# Editing a minibinder against a Selenomonas PF13711 protein

The target is a PF13711 domain protein from Selenomonas, and the sequence used may be just one domain of it.

Target sequence: MVKSLPTWGELFGYRLFFWSNENDEPVHIHVCKGVPTPNATKIWIPPTGNPIVAHNHSGIPTKDLNRLLKGIAANKESIVYSWYQHFGRL

The starting design was an 87-residue minibinder: MNYSPRAFRLYVDAAQFQASLLESTLEEEMKDPKNRPKAKELKREVREIKRKLRKLRKKAGSPSKEDFRELERLNQELTEIMDRFDE

A model of the two together, with the target as the first chain:
Amino acid sequence: MVKSLPTWGELFGYRLFFWSNENDEPVHIHVCKGVPTPNATKIWIPPTGNPIVAHNHSGIPTKDLNRLLKGIAANKESIVYSWYQHFGRL
Amino acid sequence: MNYSPRAFRLYVDAAQFQASLLESTLEEEMKDPKNRPKAKELKREVREIKRKLRKLRKKAGSPSKEDFRELERLNQELTEIMDRFDE
Repeated sequence: MVKSLPTWGELFGYRLFFWSNENDEPVHIHVCKGVPTPNATKIWIPPTGNPIVAHNHSGIPTKDLNRLLKGIAANKESIVYSWYQHFGRL
Repeated sequence: MNYSPRAFRLYVDAAQFQASLLESTLEEEMKDPKNRPKAKELKREVREIKRKLRKLRKKAGSPSKEDFRELERLNQELTEIMDRFDE
């Protein structure tokens, strides 16, 4: 079964995308370089404050991860909007 | 602002992971004598943030509004350390 993969976009050569939200988790986004994998890095996007790395199982280098966190923060409104469009909660 | 206790716990756990990752990065930086003084200073700041995060983690069952604000402050402090590291 091929899973549909909603993609928000790209930052610094990384794809930013959403898996399913079967566990009703807080807003978050996954990050990968190239083809998405199950271990794609996960970043929480709290309602207030800065994004926080949930895990980095895919091993994105710390320097790139820092840039990604800043880029996600700068695009927070668009990313959160896309999340709620995909999962139907506004 | 209206985080659930579950979200609070997840965010504190993530902040702890992120702080540990930064600490490890700074430890690697200390191997270069040119980077050592700044990296040592930043590592001390990260370790203080980690101490405060451990205290917050104990409140995850019933976090107050003040606890959510403290988490936001600590997360902002981590971001500022990351910025200084990248300068």

The site on the target spanned a loop from Asn23 to Pro26, a stretch of strands and loops from Trp44 to Asn56, and a helical face from Thr62 to Lys70. The binder met it mainly with its first and third helices.

All structures and outcomes here were computed, and none was measured in a lab. Each mutant was made from the running best, initially the starting design, and compared with it. Edited residues are always the binder's, and the partners they touch are the target's.

## Ala14Ile/Gln76Asn/Thr79Ser/Met82Ile

Ala14 lay against target Ile52, Gln76 and Thr79 hydrogen-bonded to Asn50, and Met82 touched Asn66. The bottom line was much poorer predicted binding. The mutant could not be placed reliably on the target. Isoleucine may have crowded position 14, or the shorter polar side chains may have fallen short of Asn50.

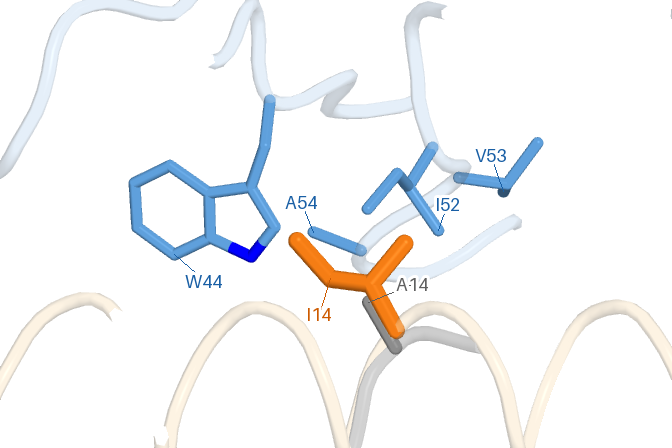
Ala14Ile laid onto the earlier design's pose near target Trp44, Ile52, Val53 and Ala54, with the old side chain gray, the new one orange and target residues blue. The close-ups each come from a single predicted structure, whose polar contacts are dashed; only those that persist from model to model count as bonds in the text.

## Leu10Ile/Thr25Ile/Phe85Tyr

Leu10 rested against target Pro26 and Trp44, Thr25 hydrogen-bonded to Thr62, and Phe85 grazed Asn66. This variant was predicted to lose much of its affinity. No trustworthy complex emerged. Isoleucine lacks threonine's hydroxyl and branches closer to the backbone than leucine, so either replacement could have disturbed the fit.

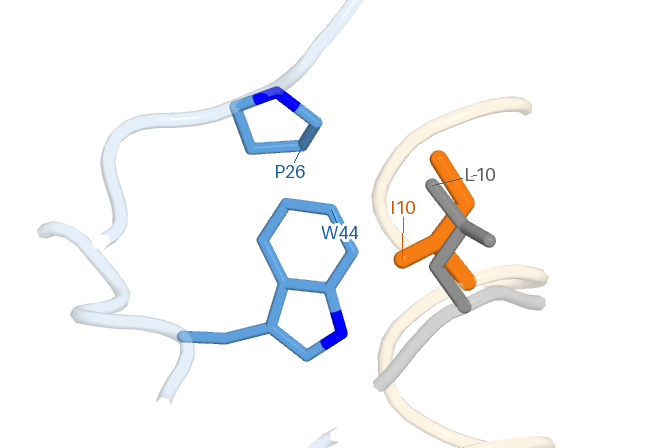
Leu10Ile beside target Pro26 and Trp44.

## Asn2His/Ala14Gly/Thr79Leu

Asn2 had no lasting partner, Ala14 touched target Ile52, and Thr79 hydrogen-bonded to Asn50. Against the target, this variant was predicted to perform better, and it became the running best.

His2 stayed free, Gly14 skimmed target Ile52, Val53 and Ala54, and Leu79 lay against Asn50 and Leu69. Binder Asn75 gained a hydrogen bond to the backbone of target Pro51. Leucine's nonpolar reach and a closer approach at glycine may both have helped, though neither was tested alone.

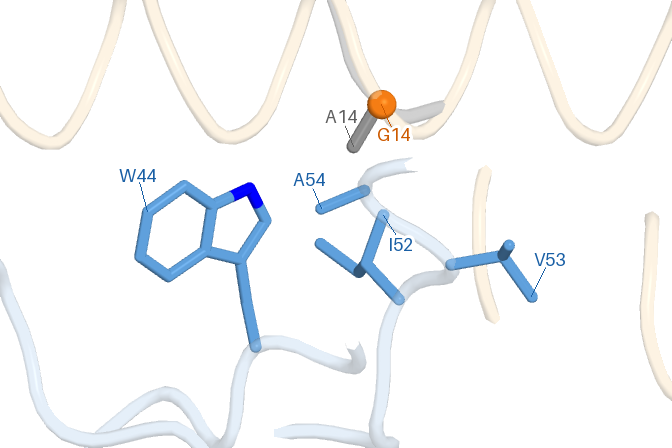
Ala14Gly near target Trp44, Ile52, Val53 and Ala54.

## Tyr11Pro/Thr25Phe/Glu72Asp/Asp83Arg

Tyr11 sat against target Pro26, Trp44, Pro46 and Ile52. Thr25 and Glu72 hydrogen-bonded to Thr62 and Thr48 respectively, and Asp83 formed a salt bridge with Lys70. The net result was far poorer predicted binding. The binder's position became uncertain. Likely causes included a helix-disrupting proline in place of a large ring, and a positive charge facing target Lys70.

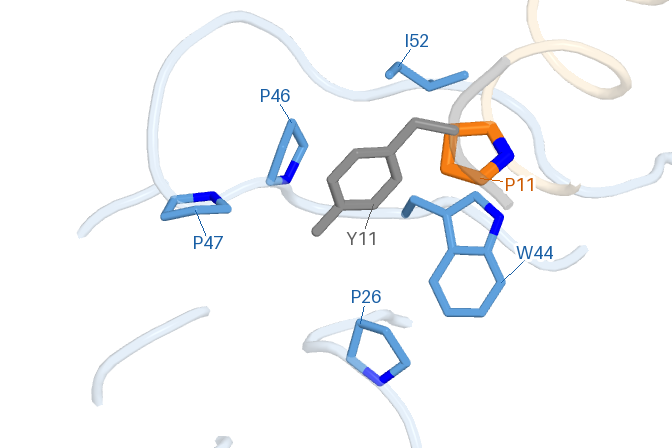
Tyr11Pro near target Pro26, Trp44, Pro46, Pro47 and Ile52.

## Asn75Gln

Asn75 hydrogen-bonded to the backbone of target Asn50 and Pro51 and touched Ile52. The variant was expected to gain affinity, and it became the running best.

Gln75 kept the Pro51 bond and Ile52 contact but gave up the Asn50 bond. Elsewhere, the backbone of binder Leu10 gained a hydrogen bond to target Trp44, while binder Tyr3 left Pro47. The longer amide may have let the binder settle differently.

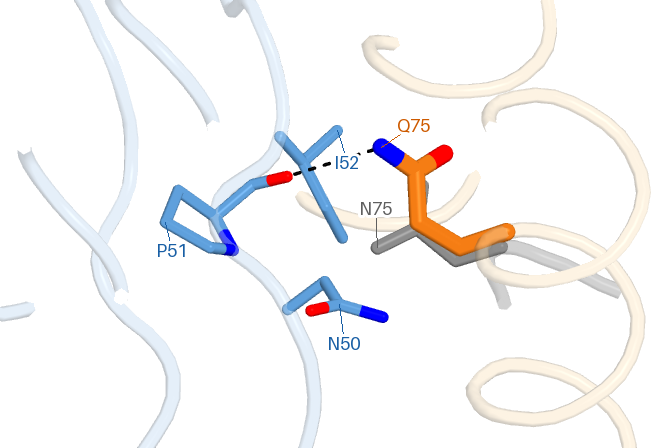
Asn75Gln beside target Asn50, Pro51 and Ile52.

## Asp83Leu

Asp83 hydrogen-bonded to target Asn66 and paired with Lys70. In the prediction, this variant performed worse than the running best. Leu83 only brushed Lys70. Binder Tyr3 returned to target Pro47, and the Leu10 backbone bond to Trp44 disappeared. Leucine can neither accept a side-chain hydrogen bond nor balance lysine's charge, which probably explained the loss.

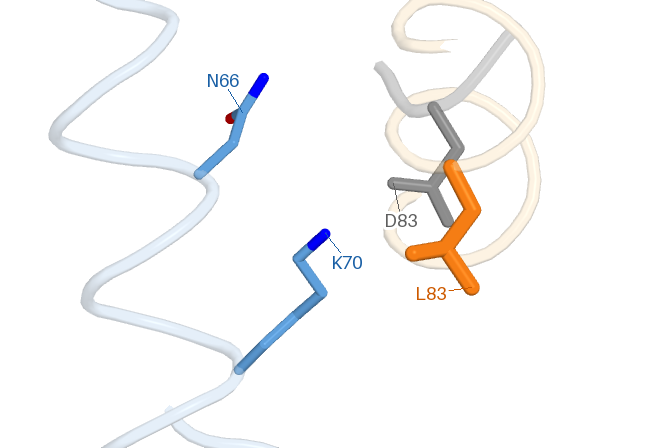
Asp83Leu beside target Asn66 and Lys70.

## Ala7Leu/Leu10Lys/Phe17Met/Leu79Glu

Ala7 grazed target Pro26, and Leu10 met Pro26 and Trp44. Phe17 lay along Val53, His55 and Asn56, and Leu79 touched Asn50 and Leu69. Taken together, the edits gave much poorer predicted binding. No dependable pose was found. Putting charges where the leucines had covered largely nonpolar surface was a plausible cause.

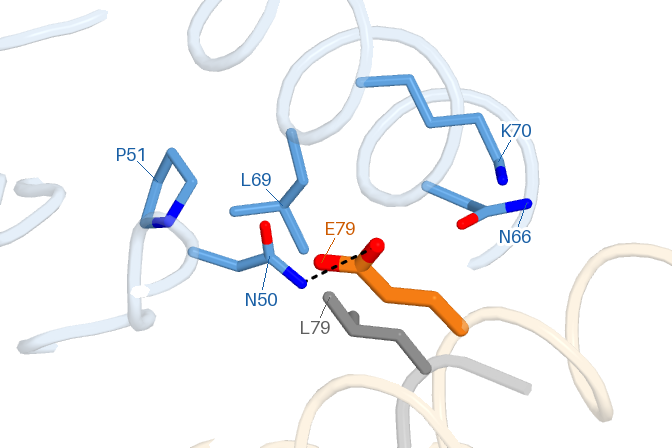
Leu79Glu near target Asn50, Pro51, Asn66, Leu69 and Lys70.

## Tyr11Thr

Tyr11 nestled among target Pro26, Trp44, Pro46 and Ile52. The variant was predicted to lose a great deal of affinity. This edit alone left the complex without a credible pose. Aromatic rings fit well against prolines and tryptophan, and threonine was probably too small to span that patch.

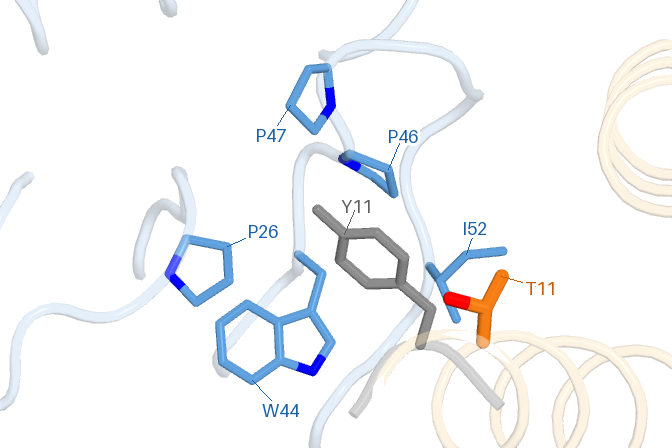
Tyr11Thr near target Pro26, Trp44, Pro46, Pro47 and Ile52.

## Ala7Phe/Leu10Ile/Glu72Ala

Ala7 lightly touched target Pro26, Leu10 met Pro26 and Trp44, and Glu72 hydrogen-bonded to Thr48 and lay against Gly49. This variant's modelled performance fell far below the running best.

Phe7 reached target Glu25 and Pro26. Ile10 kept its partners but lost the backbone bond to Trp44, and Ala72 only skimmed Gly49. Binder Arg6 traded its bond to the Asn23 backbone for a salt bridge with Asp24. The lost hydrogen bonds may have outweighed the added contacts.

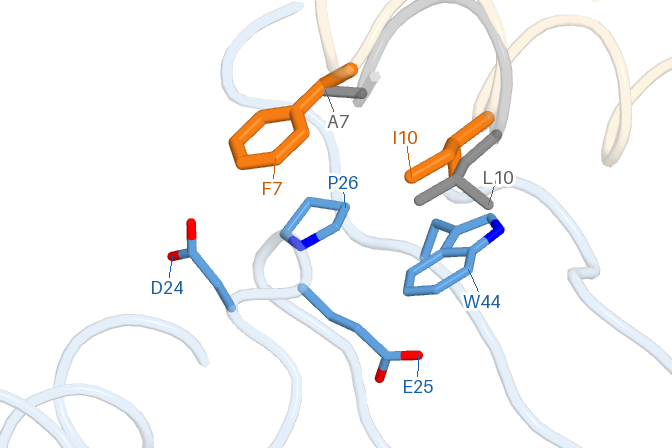
Leu10Ile and Ala7Phe near target Asp24, Glu25, Pro26 and Trp44.

## Asp83His

Asp83 bonded to target Asn66 and formed a salt bridge with Lys70. The bottom line was far poorer predicted binding. The mutant had no reliable placement. Histidine, like leucine, lacks a negative charge, suggesting that polarity alone was not enough here. Its rigid ring may also have fitted badly.

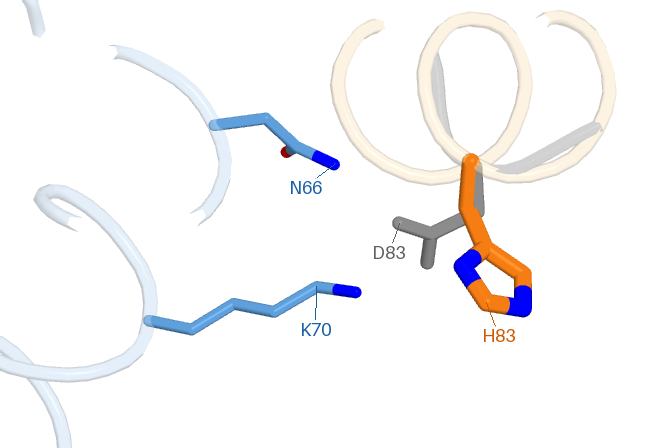
Asp83His laid onto the earlier design's pose, beside target Asn66 and Lys70.

## Ala15Ser/Phe17Thr/Leu21Ile/Asp86Glu

Ala15 grazed target Ile52, and Phe17 lay along Val53, His55 and Asn56. Leu21 brushed Thr62 and Leu65, and Asp86 hydrogen-bonded to Asn66. The variant was predicted to gain affinity and took over as the running best.

Ser15, Thr17 and Ile21 made only light contacts, while Glu86 kept the Asn66 bond and also lay against Lys63. Binder Tyr3, Thr25 and Met82 gained contact with target Pro47, Thr62 and Leu69, respectively. Shedding the bulky ring may have let the helices seat better, but no edit could be credited individually.

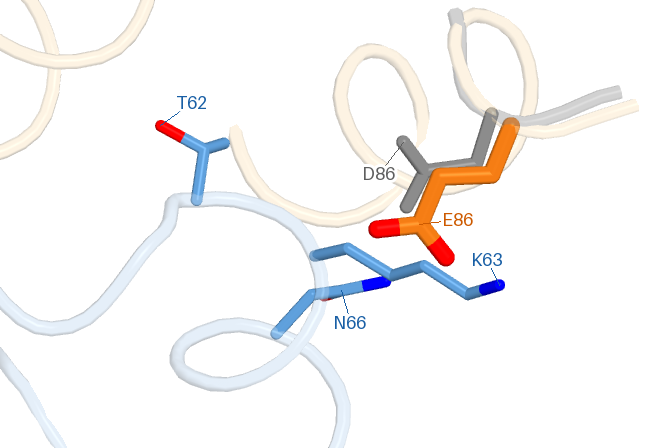
Asp86Glu beside target Thr62, Lys63 and Asn66.

## Tyr3Lys

Tyr3, in the binder's opening loop, rested against target Pro47. The variant was predicted to perform on par with the running best and was not kept. Lys3 found no lasting partner, so this peripheral contact apparently contributed little.

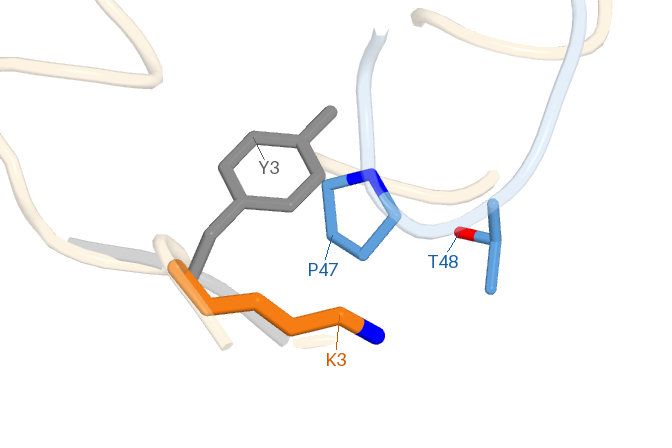
Tyr3Lys near target Pro47 and Thr48.

## Leu10Ile/Leu79Arg/Asp83Met

Leu10 touched target Pro26 and Trp44, Leu79 touched Asn50 and Leu69, and Asp83 engaged Asn66 and Lys70. The net effect was much poorer predicted binding.

Ile10 kept its partners, Arg79 hydrogen-bonded to Asn50 but left Leu69, and Met83 made no persistent contact. Binder Gln75 lost its bond to target Pro51. Removing the aspartate probably contributed, given the earlier single edits there.

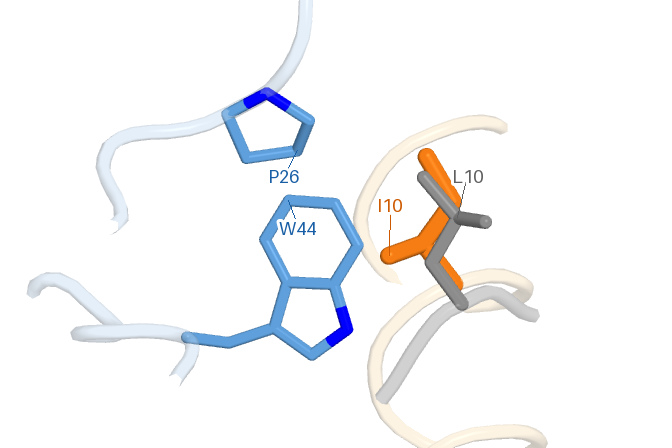
Leu10Ile beside target Pro26 and Trp44.

## Met1Gln/Gln18Gly/Gln75Asn/Glu86Asp

Met1 grazed target Thr48. Gln18 and Gln75 hydrogen-bonded to the backbone of Val53 and Pro51 respectively, and Glu86 met Lys63 and Asn66. The variant was expected to keep about the same affinity, so the running best stayed.

Gln1 had no steady partner and Gly18 only skimmed Val53. Asn75 bonded to the backbone of both Asn50 and Pro51, and Asp86 kept the Asn66 bond. Binder Ile21 settled against target Leu65, while Leu79 left Leu69. Gains may have offset losses, or the Gln18 bond may have mattered little.

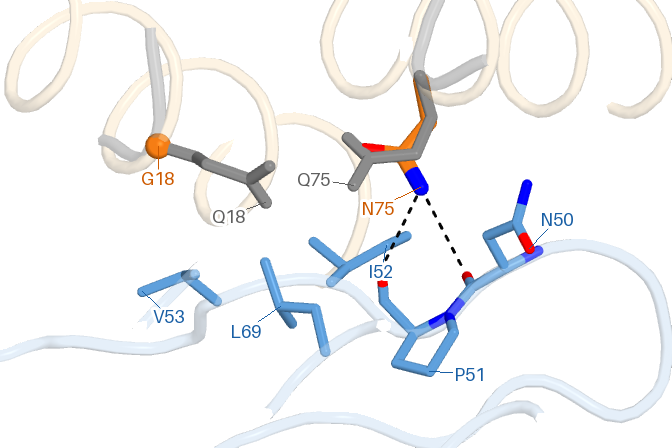
Gln75Asn and Gln18Gly near target Asn50, Pro51, Ile52, Val53 and Leu69.

## Glu86Leu

Glu86 lay against target Lys63 and Asn66 and hydrogen-bonded to the latter. In the prediction, the variant performed about as well as the running best, which was retained.

Leu86 touched the same residues without the bond. Binder Met82 and Phe85 gained contact with target Thr62 as Thr25 lost it, and Leu79 and Met82 left Leu69. An acid therefore seemed optional at position 86.

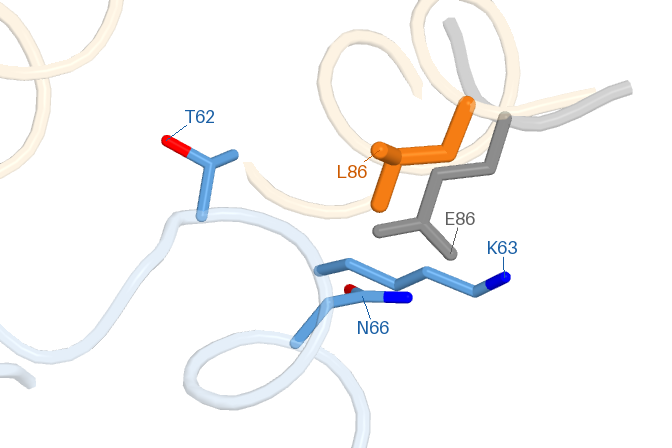
Glu86Leu beside target Thr62, Lys63 and Asn66.

## Ala7Tyr/Gln75Asp/Glu86Lys

Ala7 rested against target Pro26, Gln75 bonded to the Pro51 backbone and touched Ile52, and Glu86 met Lys63 and Asn66. The outcome was far poorer predicted binding. No convincing complex formed. Aspartate cannot donate a hydrogen bond to a backbone carbonyl as an amide can, lysine may have been repelled by Lys63, and tyrosine may have crowded Pro26.

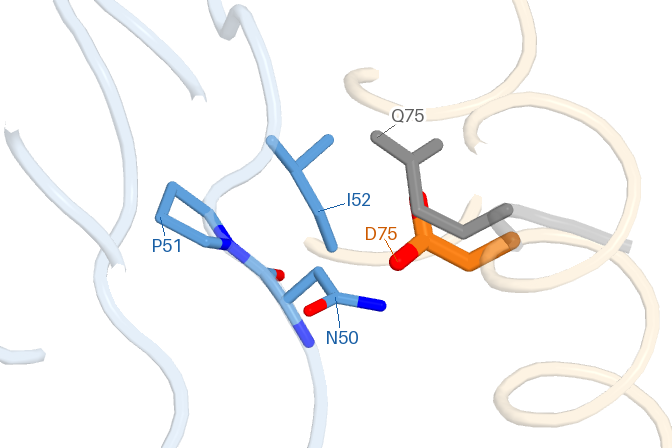
Gln75Asp near target Asn50, Pro51 and Ile52.

## Thr17Val

Thr17 lightly touched target Ala54 and His55. The variant was predicted to hold roughly the affinity of the running best and was not carried forward. Val17 brushed the same residues plus Val53. The side chains are similar in shape, so the hydroxyl apparently added little.

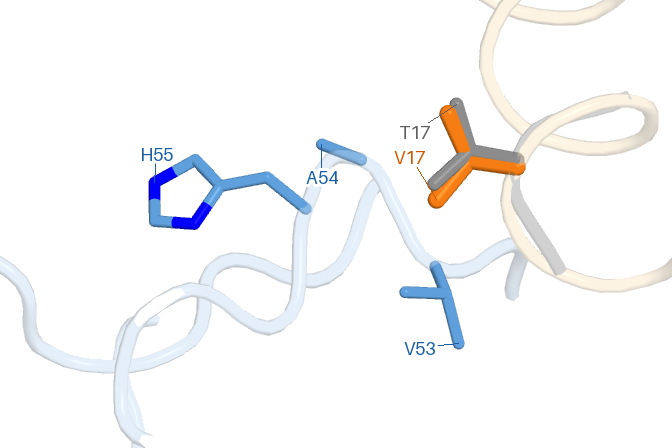
Thr17Val beside target Val53, Ala54 and His55.

## The overall best design

The best design combined Asn2His/Ala14Gly/Thr79Leu, Asn75Gln and Ala15Ser/Phe17Thr/Leu21Ile/Asp86Glu. It was predicted to bind far better than the start, with a confidently modelled interface.

Final sequence: MHYSPRAFRLYVDGSQTQASILESTLEEEMKDPKNRPKAKELKREVREIKRKLRKLRKKAGSPSKEDFRELERLQQELLEIMDRFEE

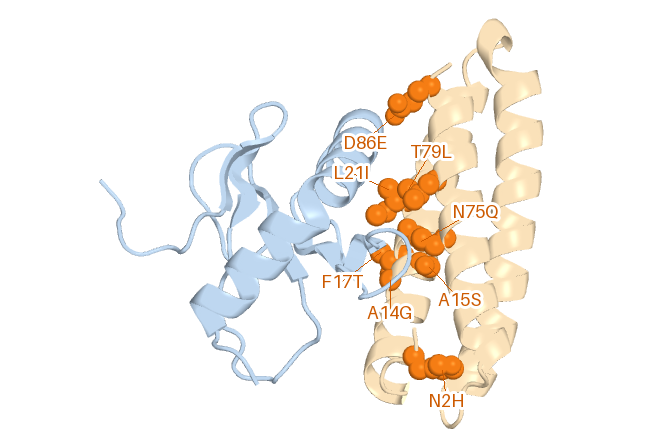
The whole final complex, with the target pale blue, the binder pale orange and side chains that differ from the start as orange spheres.

## What this target wants from a binder

The predictions most clearly favored binder Tyr11, whose ring covered target Pro26, Trp44, Pro46 and Ile52, and binder Asp83, whose carboxylate met target Asn66 and Lys70. Single edits at either position lowered predicted binding.

At binder position 75 they favored an amide facing the target's Pro51 backbone. Glutamine beat asparagine in isolation, though asparagine was tolerated in a later combination. With less direct evidence, they favored leucine at 10 against target Pro26 and Trp44, leucine at 79 against Asn50 and Leu69, and small side chains at 7 and 14. Binder Arg6, Gln18, Thr25, Glu72 and Gln76 supplied further hydrogen bonds, none tested alone. Positions 3, 17 and 86 tolerated some substitution.

The predictions argued most strongly against shrinking Tyr11 or removing the charge at 83. Bulk at 7 or 14, isoleucine at 10, and charges at 10, 75 or 79 also look best avoided, although these appeared only alongside other edits.